The target is an SCP domain-containing protein from Amniota, possibly a single domain of it: MTGRFSTCALALLLFCCSSDSFDPSTLPDPRDPEFIKLCVETHNTLRSRVDPPASNMLWMSWDPDLAKTAKAWAKKCLFKHNIYLKERGKVHPKFAFAGENIWTGSASAFNVKGALSAWYSEVEFYDYDTNKCSRVCGHYTQVVWATSYKVGCAVHFCPTVQYISIRNAAHFICNYGPPGNYPVQPYKKGTACSECGGETCTMTMCRK

The starting binder is a nanobody: EVQLVESGGGLVQAGGSLRLSCVASGIDFRRAALAWYRQPPGNERDWVATIHSSNTRYADSVKGRFTVSRDNAKNTLYLQMNSLEPEDTATYYCWDYANAIWGQGTLVTVSS

Predicted starting complex, target first:
Amino acid sequence: MTGRFSTCALALLLFCCSSDSFDPSTLPDPRDPEFIKLCVETHNTLRSRVDPPASNMLWMSWDPDLAKTAKAWAKKCLFKHNIYLKERGKVHPKFAFAGENIWTGSASAFNVKGALSAWYSEVEFYDYDTNKCSRVCGHYTQVVWATSYKVGCAVHFCPTVQYISIRNAAHFICNYGPPGNYPVQPYKKGTACSECGGETCTMTMCRK
Amino acid sequence: EVQLVESGGGLVQAGGSLRLSCVASGIDFRRAALAWYRQPPGNERDWVATIHSSNTRYADSVKGRFTVSRDNAKNTLYLQMNSLEPEDTATYYCWDYANAIWGQGTLVTVSS
Repeated sequence: MTGRFSTCALALLLFCCSSDSFDPSTLPDPRDPEFIKLCVETHNTLRSRVDPPASNMLWMSWDPDLAKTAKAWAKKCLFKHNIYLKERGKVHPKFAFAGENIWTGSASAFNVKGALSAWYSEVEFYDYDTNKCSRVCGHYTQVVWATSYKVGCAVHFCPTVQYISIRNAAHFICNYGPPGNYPVQPYKKGTACSECGGETCTMTMCRK
Repeated sequence: EVQLVESGGGLVQAGGSLRLSCVASGIDFRRAALAWYRQPPGNERDWVATIHSSNTRYADSVKGRFTVSRDNAKNTLYLQMNSLEPEDTATYYCWDYANAIWGQGTLVTVSS
């Protein structure tokens, strides 16, 4: 008459040890106007502040098709580049290929400015004059790639992400068109907007 | 559609000079990242030079002898080749990075 009470007590103690969990619904949708504004404004702020100054930096604007590509890949919860970016016309109706930056971290720590600042911080490893990096710098060079004028971003909650040891992650991806990171400097140094080719100068950038 | 057409190849004696042209269509030429590659007979394509805006980079084997440039009004990429050596004998191709498109190539033969 005694085994029924011991089993119930142990089960209740195990369930009472559940920690607070992240609410995935607090991550922004890629169609959210405030998320879009923040992604675009943060990119352009960083692009306007490059050292040395850029003569030919294009204003970067939102592209919904790039954001759709970013979301579809983010949902896979893989810490690796989208394999379809190298397949002509696969990821965008107009760009043959697209660039990509990935940020993965604790979902509770995610914010757009923090993710882009982490990418831009790779400038510490980049030497403009030689175009060499002492460590990985490709996130920085894509953010400041002068001729990448379209961006689309998305974030997805991943309980786990394959190829990285993390739980309850925000998996944040930006895709870029045209892609950057060819083996040449990301922008031309010179007086801001001096090489806009007749396009309008806005915030030290050429606006197409 | 993107199209690249090379010209200006031919036979030249060692120590001579030659200028190659690549006429591009279907791209935003002034903003394109473009390159020259070369394929020696029986070998793979080797990188020669890259231009993005006015930024240029060169393979060590051609640095100081070759100059990449462009004319935005004519949508034309150039390769000025000076002090040519027999080792420079190859088919020369232009390349558009953003679209991953090759031209048909132009043959350069350097005789000793």

The site consists mostly of target loops. It includes a stretch from Y182 to K188, the neighboring W145 and T147, a patch around R88 and F97, and the charged E195, E199 and K208. Numbering runs sequentially along each chain, without an antibody scheme. Every structure and binding effect here is computed, not measured. Each variant is compared with the reference, the best design up to that point.

## Position 100

How does A100R, in CDR3, alter the interaction? The predicted interaction is enhanced, and this variant becomes the reference. Arginine keeps alanine's backbone hydrogen bond to target R88 and its contact with F97, while binder R31 newly touches target K208. These contacts do not explain the gain.

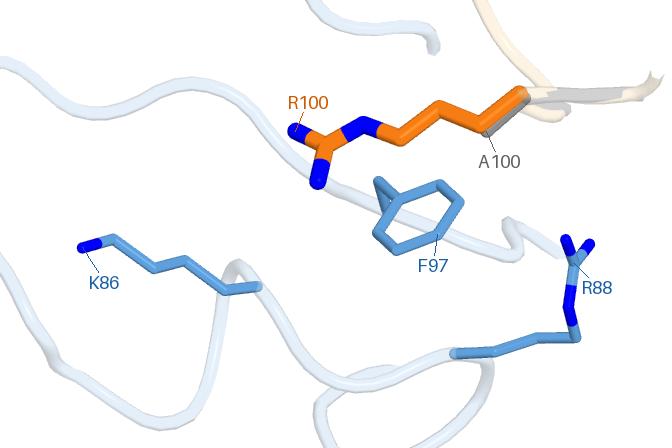
A100R near target K86, R88 and F97, with the old side chain gray, the new one orange and target residues blue. In every panel, a dashed line is a polar contact in that particular model; the description keeps to bonds found in a majority of the models.

## Position 52

Does H52E, in CDR2, compromise recognition? No, predicted recognition is about the same, and the reference stays. Histidine lies against target W145, T147 and V184, hydrogen-bonding to T147 and the Q185 backbone. Glutamate retains only V184. Binder S53 switches its hydrogen bond from target N56 to E195, but why the losses cost so little is unclear.

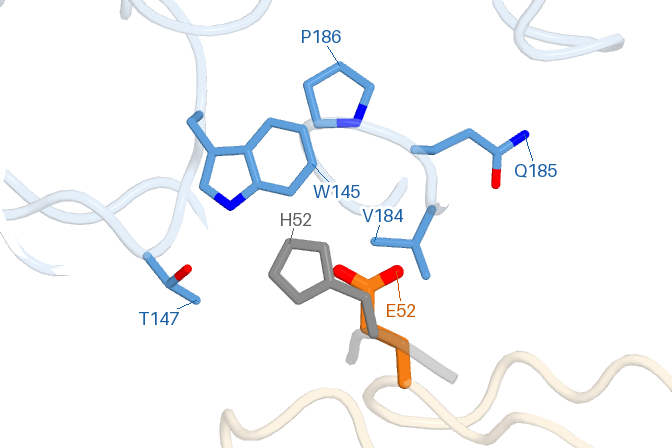
H52E with target W145, T147, V184 and Q185.

## Positions 53 and 100

What does S53N/R100W do to target engagement? It is predicted to be much weaker. In CDR2, asparagine keeps serine's hydrogen bond to target N56 and reaches K188. Tryptophan preserves arginine's contacts and adds target K86. However, binder H52 loses its bond to T147 and binder T50 leaves V184, so the larger side chains may unsettle their surroundings.

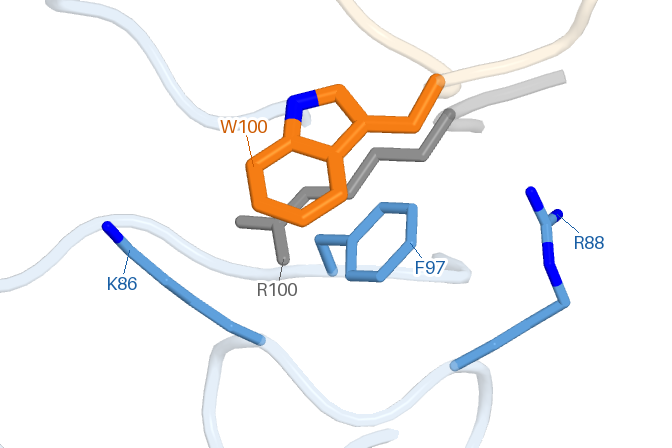
R100W beside target K86, R88 and F97.

## Positions 30 and 57

Is R30G/R57T worse at binding than the reference? No, they are comparable in the prediction, and the reference stays. In CDR1, glycine gives up arginine's salt bridge to target E199 and hydrogen bond to the C196 backbone. In CDR2, threonine still touches target V184 but bonds to the backbone of P183 instead of T130. Neither arginine appears essential.

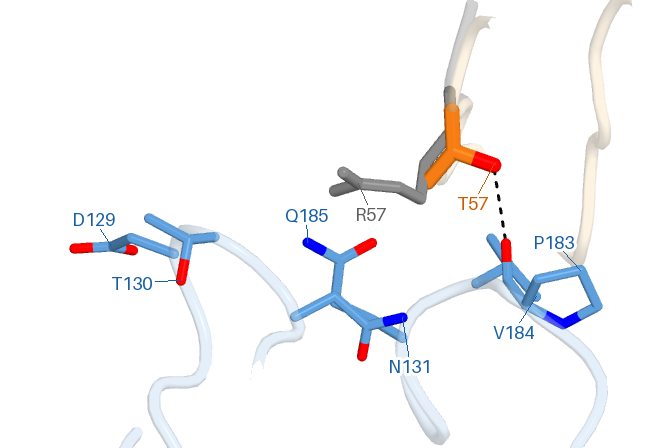
R57T near target T130, P183 and V184.

## Positions 98 and 100

Does A98M/R100S compromise binding? Yes, predicted binding falls sharply. In the reference, these CDR3 residues hydrogen-bond through their backbones to target Y182 and R88, respectively. The variant cannot be placed reliably on the target. Methionine may crowd the loop, but the two replacements cannot be separated.

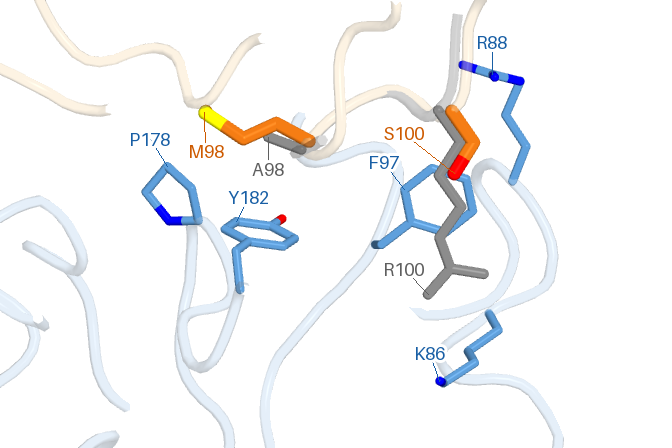
A98M/R100S with target R88, F97 and Y182.

## Positions 97 and 101

Is binding enhanced by Y97Q/I101E, both in CDR3? No, it is predicted to be greatly diminished. Binder Y97 rests against target Y182 and P183, while I101 only grazes R88. No dependable arrangement emerges for the variant. Glutamine lacks a flat ring to lay against tyrosine and proline, which may matter here.

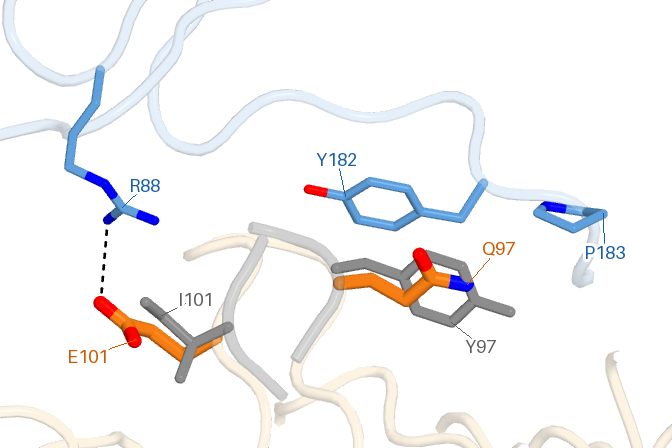
Y97Q/I101E with target R88, Y182 and P183.

## Serine and aspartate in CDR3

How does Y97S/I101D alter the interaction? The modelled interaction is far weaker, again without a trustworthy structure. Serine is too small to cover target Y182 and P183 as tyrosine does. Aspartate could in principle pair with target R88, but nothing suggests that it compensates.

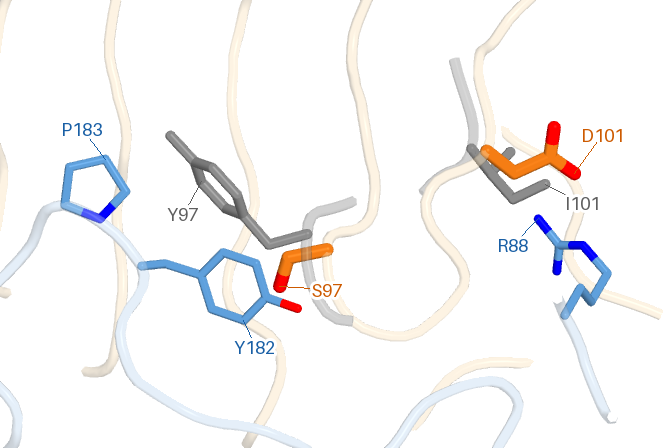
Y97S/I101D with target R88, Y182 and P183.

## Positions 53 and 97

Does S53A/Y97L compromise recognition? Yes, predicted recognition suffers badly. Alanine touches target K188 but cannot make serine's hydrogen bond to N56. Leucine keeps contact with target Y182 and adds a backbone bond to it, yet loses P183. Hydrophobicity alone may not replace the ring, though the missing serine could also be responsible.

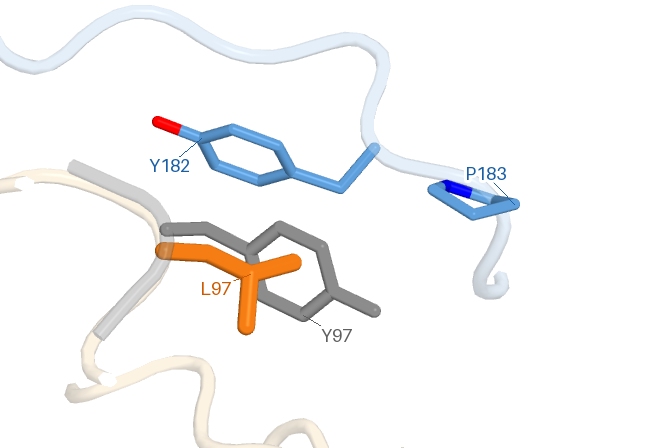
Y97L against target Y182 and P183.

## Positions 54 and 97

What follows from S54Y/Y97M? Engagement is expected to be much weaker. In CDR2, tyrosine lies along target K188 and E195 but gives up serine's hydrogen bond to K188. Methionine, like leucine, reaches target Y182 without P183. Binder R31 and H52 also lose packing against T147, suggesting a wider disturbance.

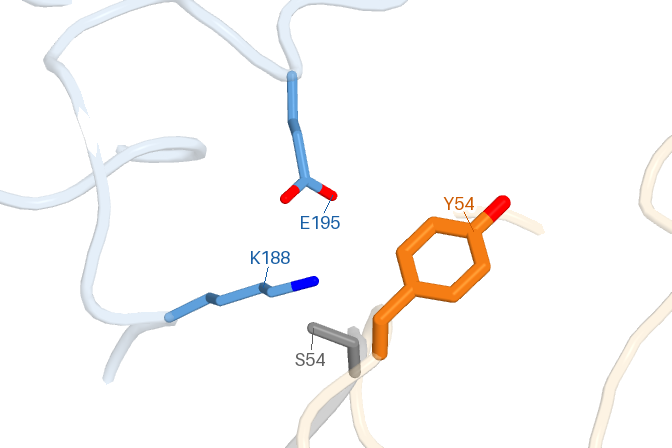
S54Y between target K188 and E195.

## Positions 31 and 33

Is the CDR1 variant R31Y/A33V worse at binding? No, it is predicted to be better, and it becomes the reference. Arginine forms a salt bridge with target E199 but puts positive charge near K208. Tyrosine keeps the contacts with L58, T147 and K208, and both touches and hydrogen-bonds to E199. Valine, like alanine, meets target Y182. Relieved repulsion and a snugger fit are plausible causes, though neither replacement is tested alone.

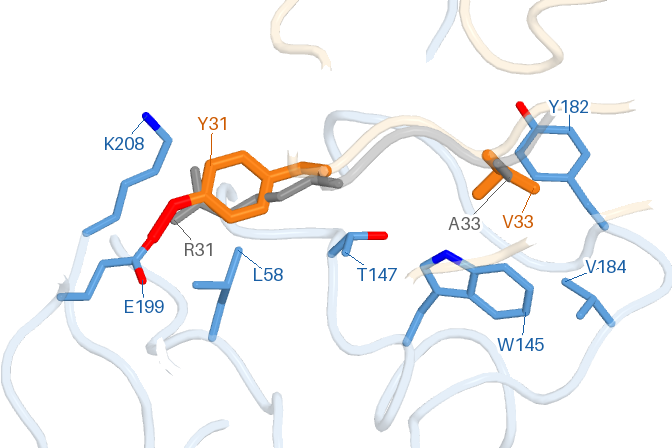
R31Y/A33V with target L58, T147, Y182, E199 and K208.

## Position 33

Does V33L compromise binding relative to the new reference? Yes, the computed loss is large. Leucine keeps target Y182 and reaches V184, but binder H52 loses P186 and its bond to the Q185 backbone, and binder R57 loses its bond to the T130 backbone. The space apparently accommodates alanine or valine, while leucine displaces its neighbors.

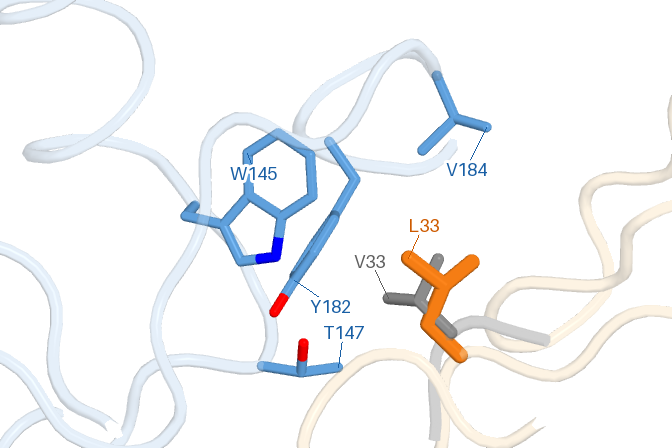
V33L among target W145, T147, Y182 and V184.

## Positions 53 and 101

Is binding enhanced by S53N/I101V? No, it is predicted to drop steeply. Asparagine merely brushes target N56 and T147, losing serine's hydrogen bond to N56. Valine remains as marginal to target R88 as isoleucine. Position 53 is therefore the likelier cause, although it is not isolated.

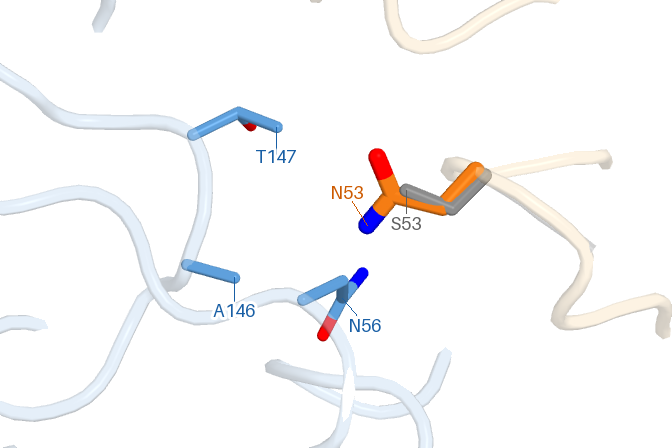
S53N near target N56, A146 and T147.

## Positions 31 and 52

How does Y31R/H52L alter the interaction? It is greatly diminished in the prediction. Arginine restores the salt bridge to target E199, along with the positive charge near K208, and loses T147. Leucine stays against target W145 and V184 but cannot reproduce histidine's hydrogen bonds to T147 and Q185. Binder S53 also trades N56 for E195. Either replacement could contribute.

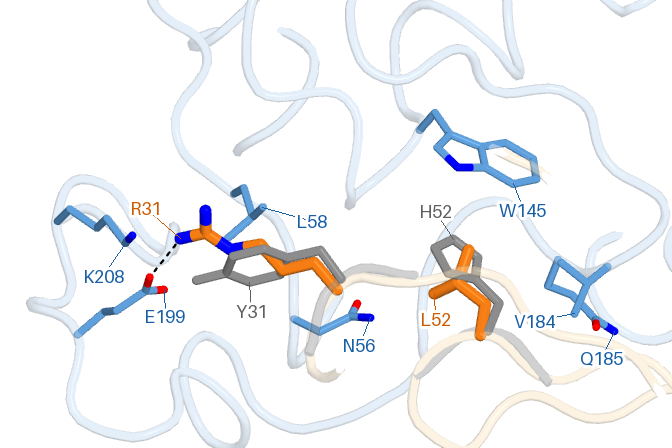
Y31R/H52L with target L58, W145, V184, Q185, E199 and K208.

## Positions 57 and 98

Does R57L/A98D compromise recognition? Yes, predicted recognition is far poorer. Leucine loses arginine's bond to the target T130 backbone and only skims V184. Aspartate presses against target P178, where alanine makes light contact with a largely nonpolar patch. Since threonine at 57 is tolerated alongside R30G, an unpaired charge at 98 is a reasonable suspect.

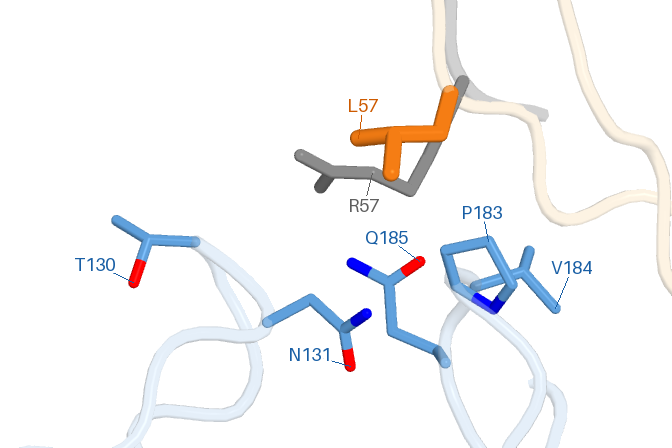
R57L near target T130, N131, P183 and V184.

## Positions 30 and 55

What does R30K/N55I do to engagement? It is predicted to be stronger, and this variant becomes the reference. Lysine keeps the salt bridge to target E199 and adds a hydrogen bond to the G197 backbone. In CDR2, isoleucine gives up asparagine's bond to the target Y187 backbone but nestles against V184, Q185, Y187 and K188. Binder S54 moves its hydrogen bond from K188 to E195. Broader nonpolar contact may help, though the credit belongs to the pair.

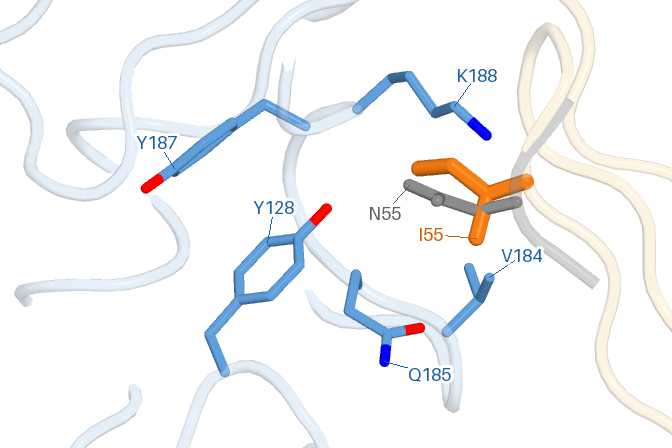
N55I along target V184, Q185, Y187 and K188.

## Positions 53 and 57

Is S53N/R57H worse at binding than the reference? Yes, it is predicted to be much worse. Histidine keeps target V184 and gains a hydrogen bond to Q185, but asparagine loses serine's bond to N56. Binder H52 loses its T147 bond and P186 contact, and I55 leaves V184. Every variant containing S53N fares poorly, hinting that asparagine fits this loop badly.

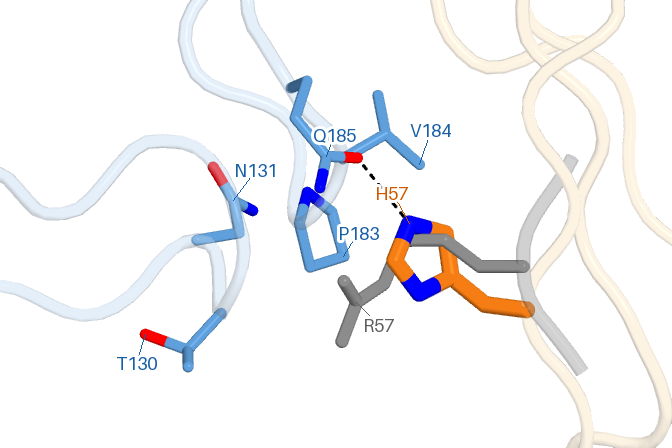
R57H near target P183, V184 and Q185.

## Tryptophan at 54, arginine at 97

Does S54W/Y97R compromise binding? Yes, predicted binding is severely reduced, and the variant's placement is uncertain. The replacements remove the serine that bonds to target E195 and the ring that covers Y182 and P183. Added bulk at 54, a charge at 97, or both could be responsible.

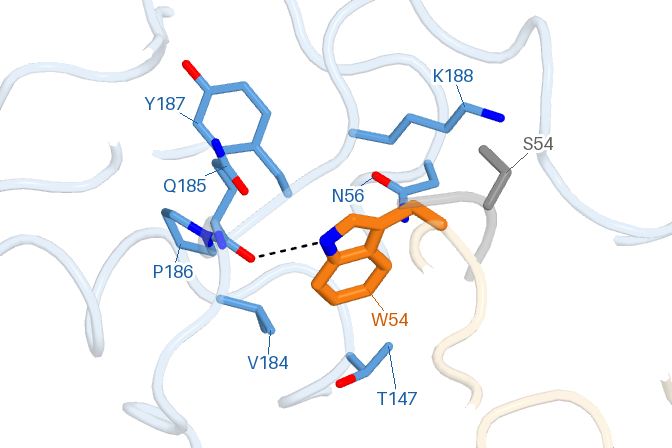
S54W near target N56, Y187 and K188.

## Positions 52 and 101

Is binding enhanced by H52L/I101W? No, the model has it greatly diminished. Tryptophan makes fuller contact with target R88 than isoleucine does. Leucine keeps target W145 and V184 but loses P186 and the bonds to T147 and Q185, while binder S53 loses N56. Glutamate lacks those bonds too and is tolerated in an earlier reference, so their loss is probably not the whole explanation.

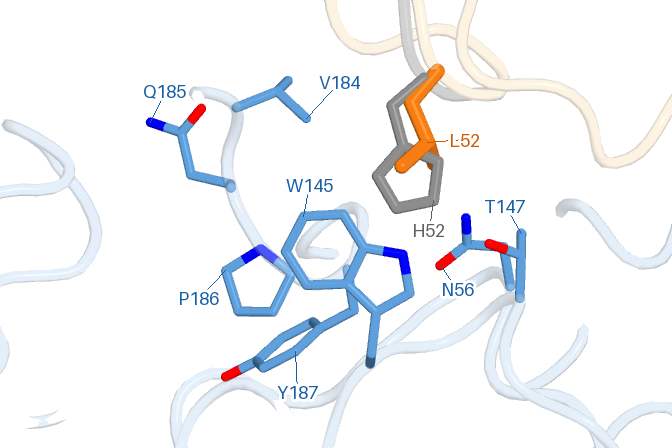
H52L among target W145, T147, V184, Q185 and P186.

## What this target wants

The best design carries R30K/R31Y/A33V/N55I/A100R, with a confidently modelled interface and far better predicted binding than the start: EVQLVESGGGLVQAGGSLRLSCVASGIDFKYAVLAWYRQPPGNERDWVATIHSSITRYADSVKGRFTVSRDNAKNTLYLQMNSLEPEDTATYYCWDYANRIWGQGTLVTVSS

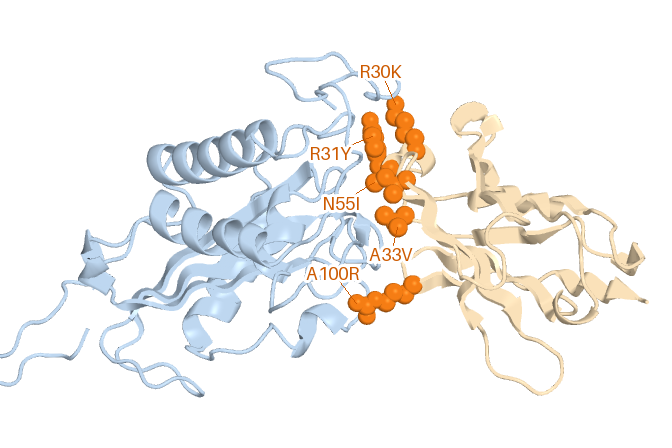
The final complex, with the target pale blue, the binder pale orange and the changed side chains as orange spheres.

The predictions favor a binder that covers the target's Y182 to K188 stretch, with tyrosine at 97 against Y182 and P183, a compact valine at 33, and isoleucine at 55. They favor a polar residue at 52, with histidine bonding to T147 and Q185, and small serines at 53 and 54 for target N56 and E195. Near target E199 and K208, they prefer lysine at 30 and neutral tyrosine at 31, while binder D28 pairs with K208. Arginine is favored at 100, beside target R88 and F97, for reasons the contacts leave open.

The clearest thing to avoid is leucine at 33, which lowers predicted binding on its own. Paired replacements also argue, less directly, against removing the ring at 97, placing leucine at 52, replacing the serines at 53 and 54, or enlarging A98.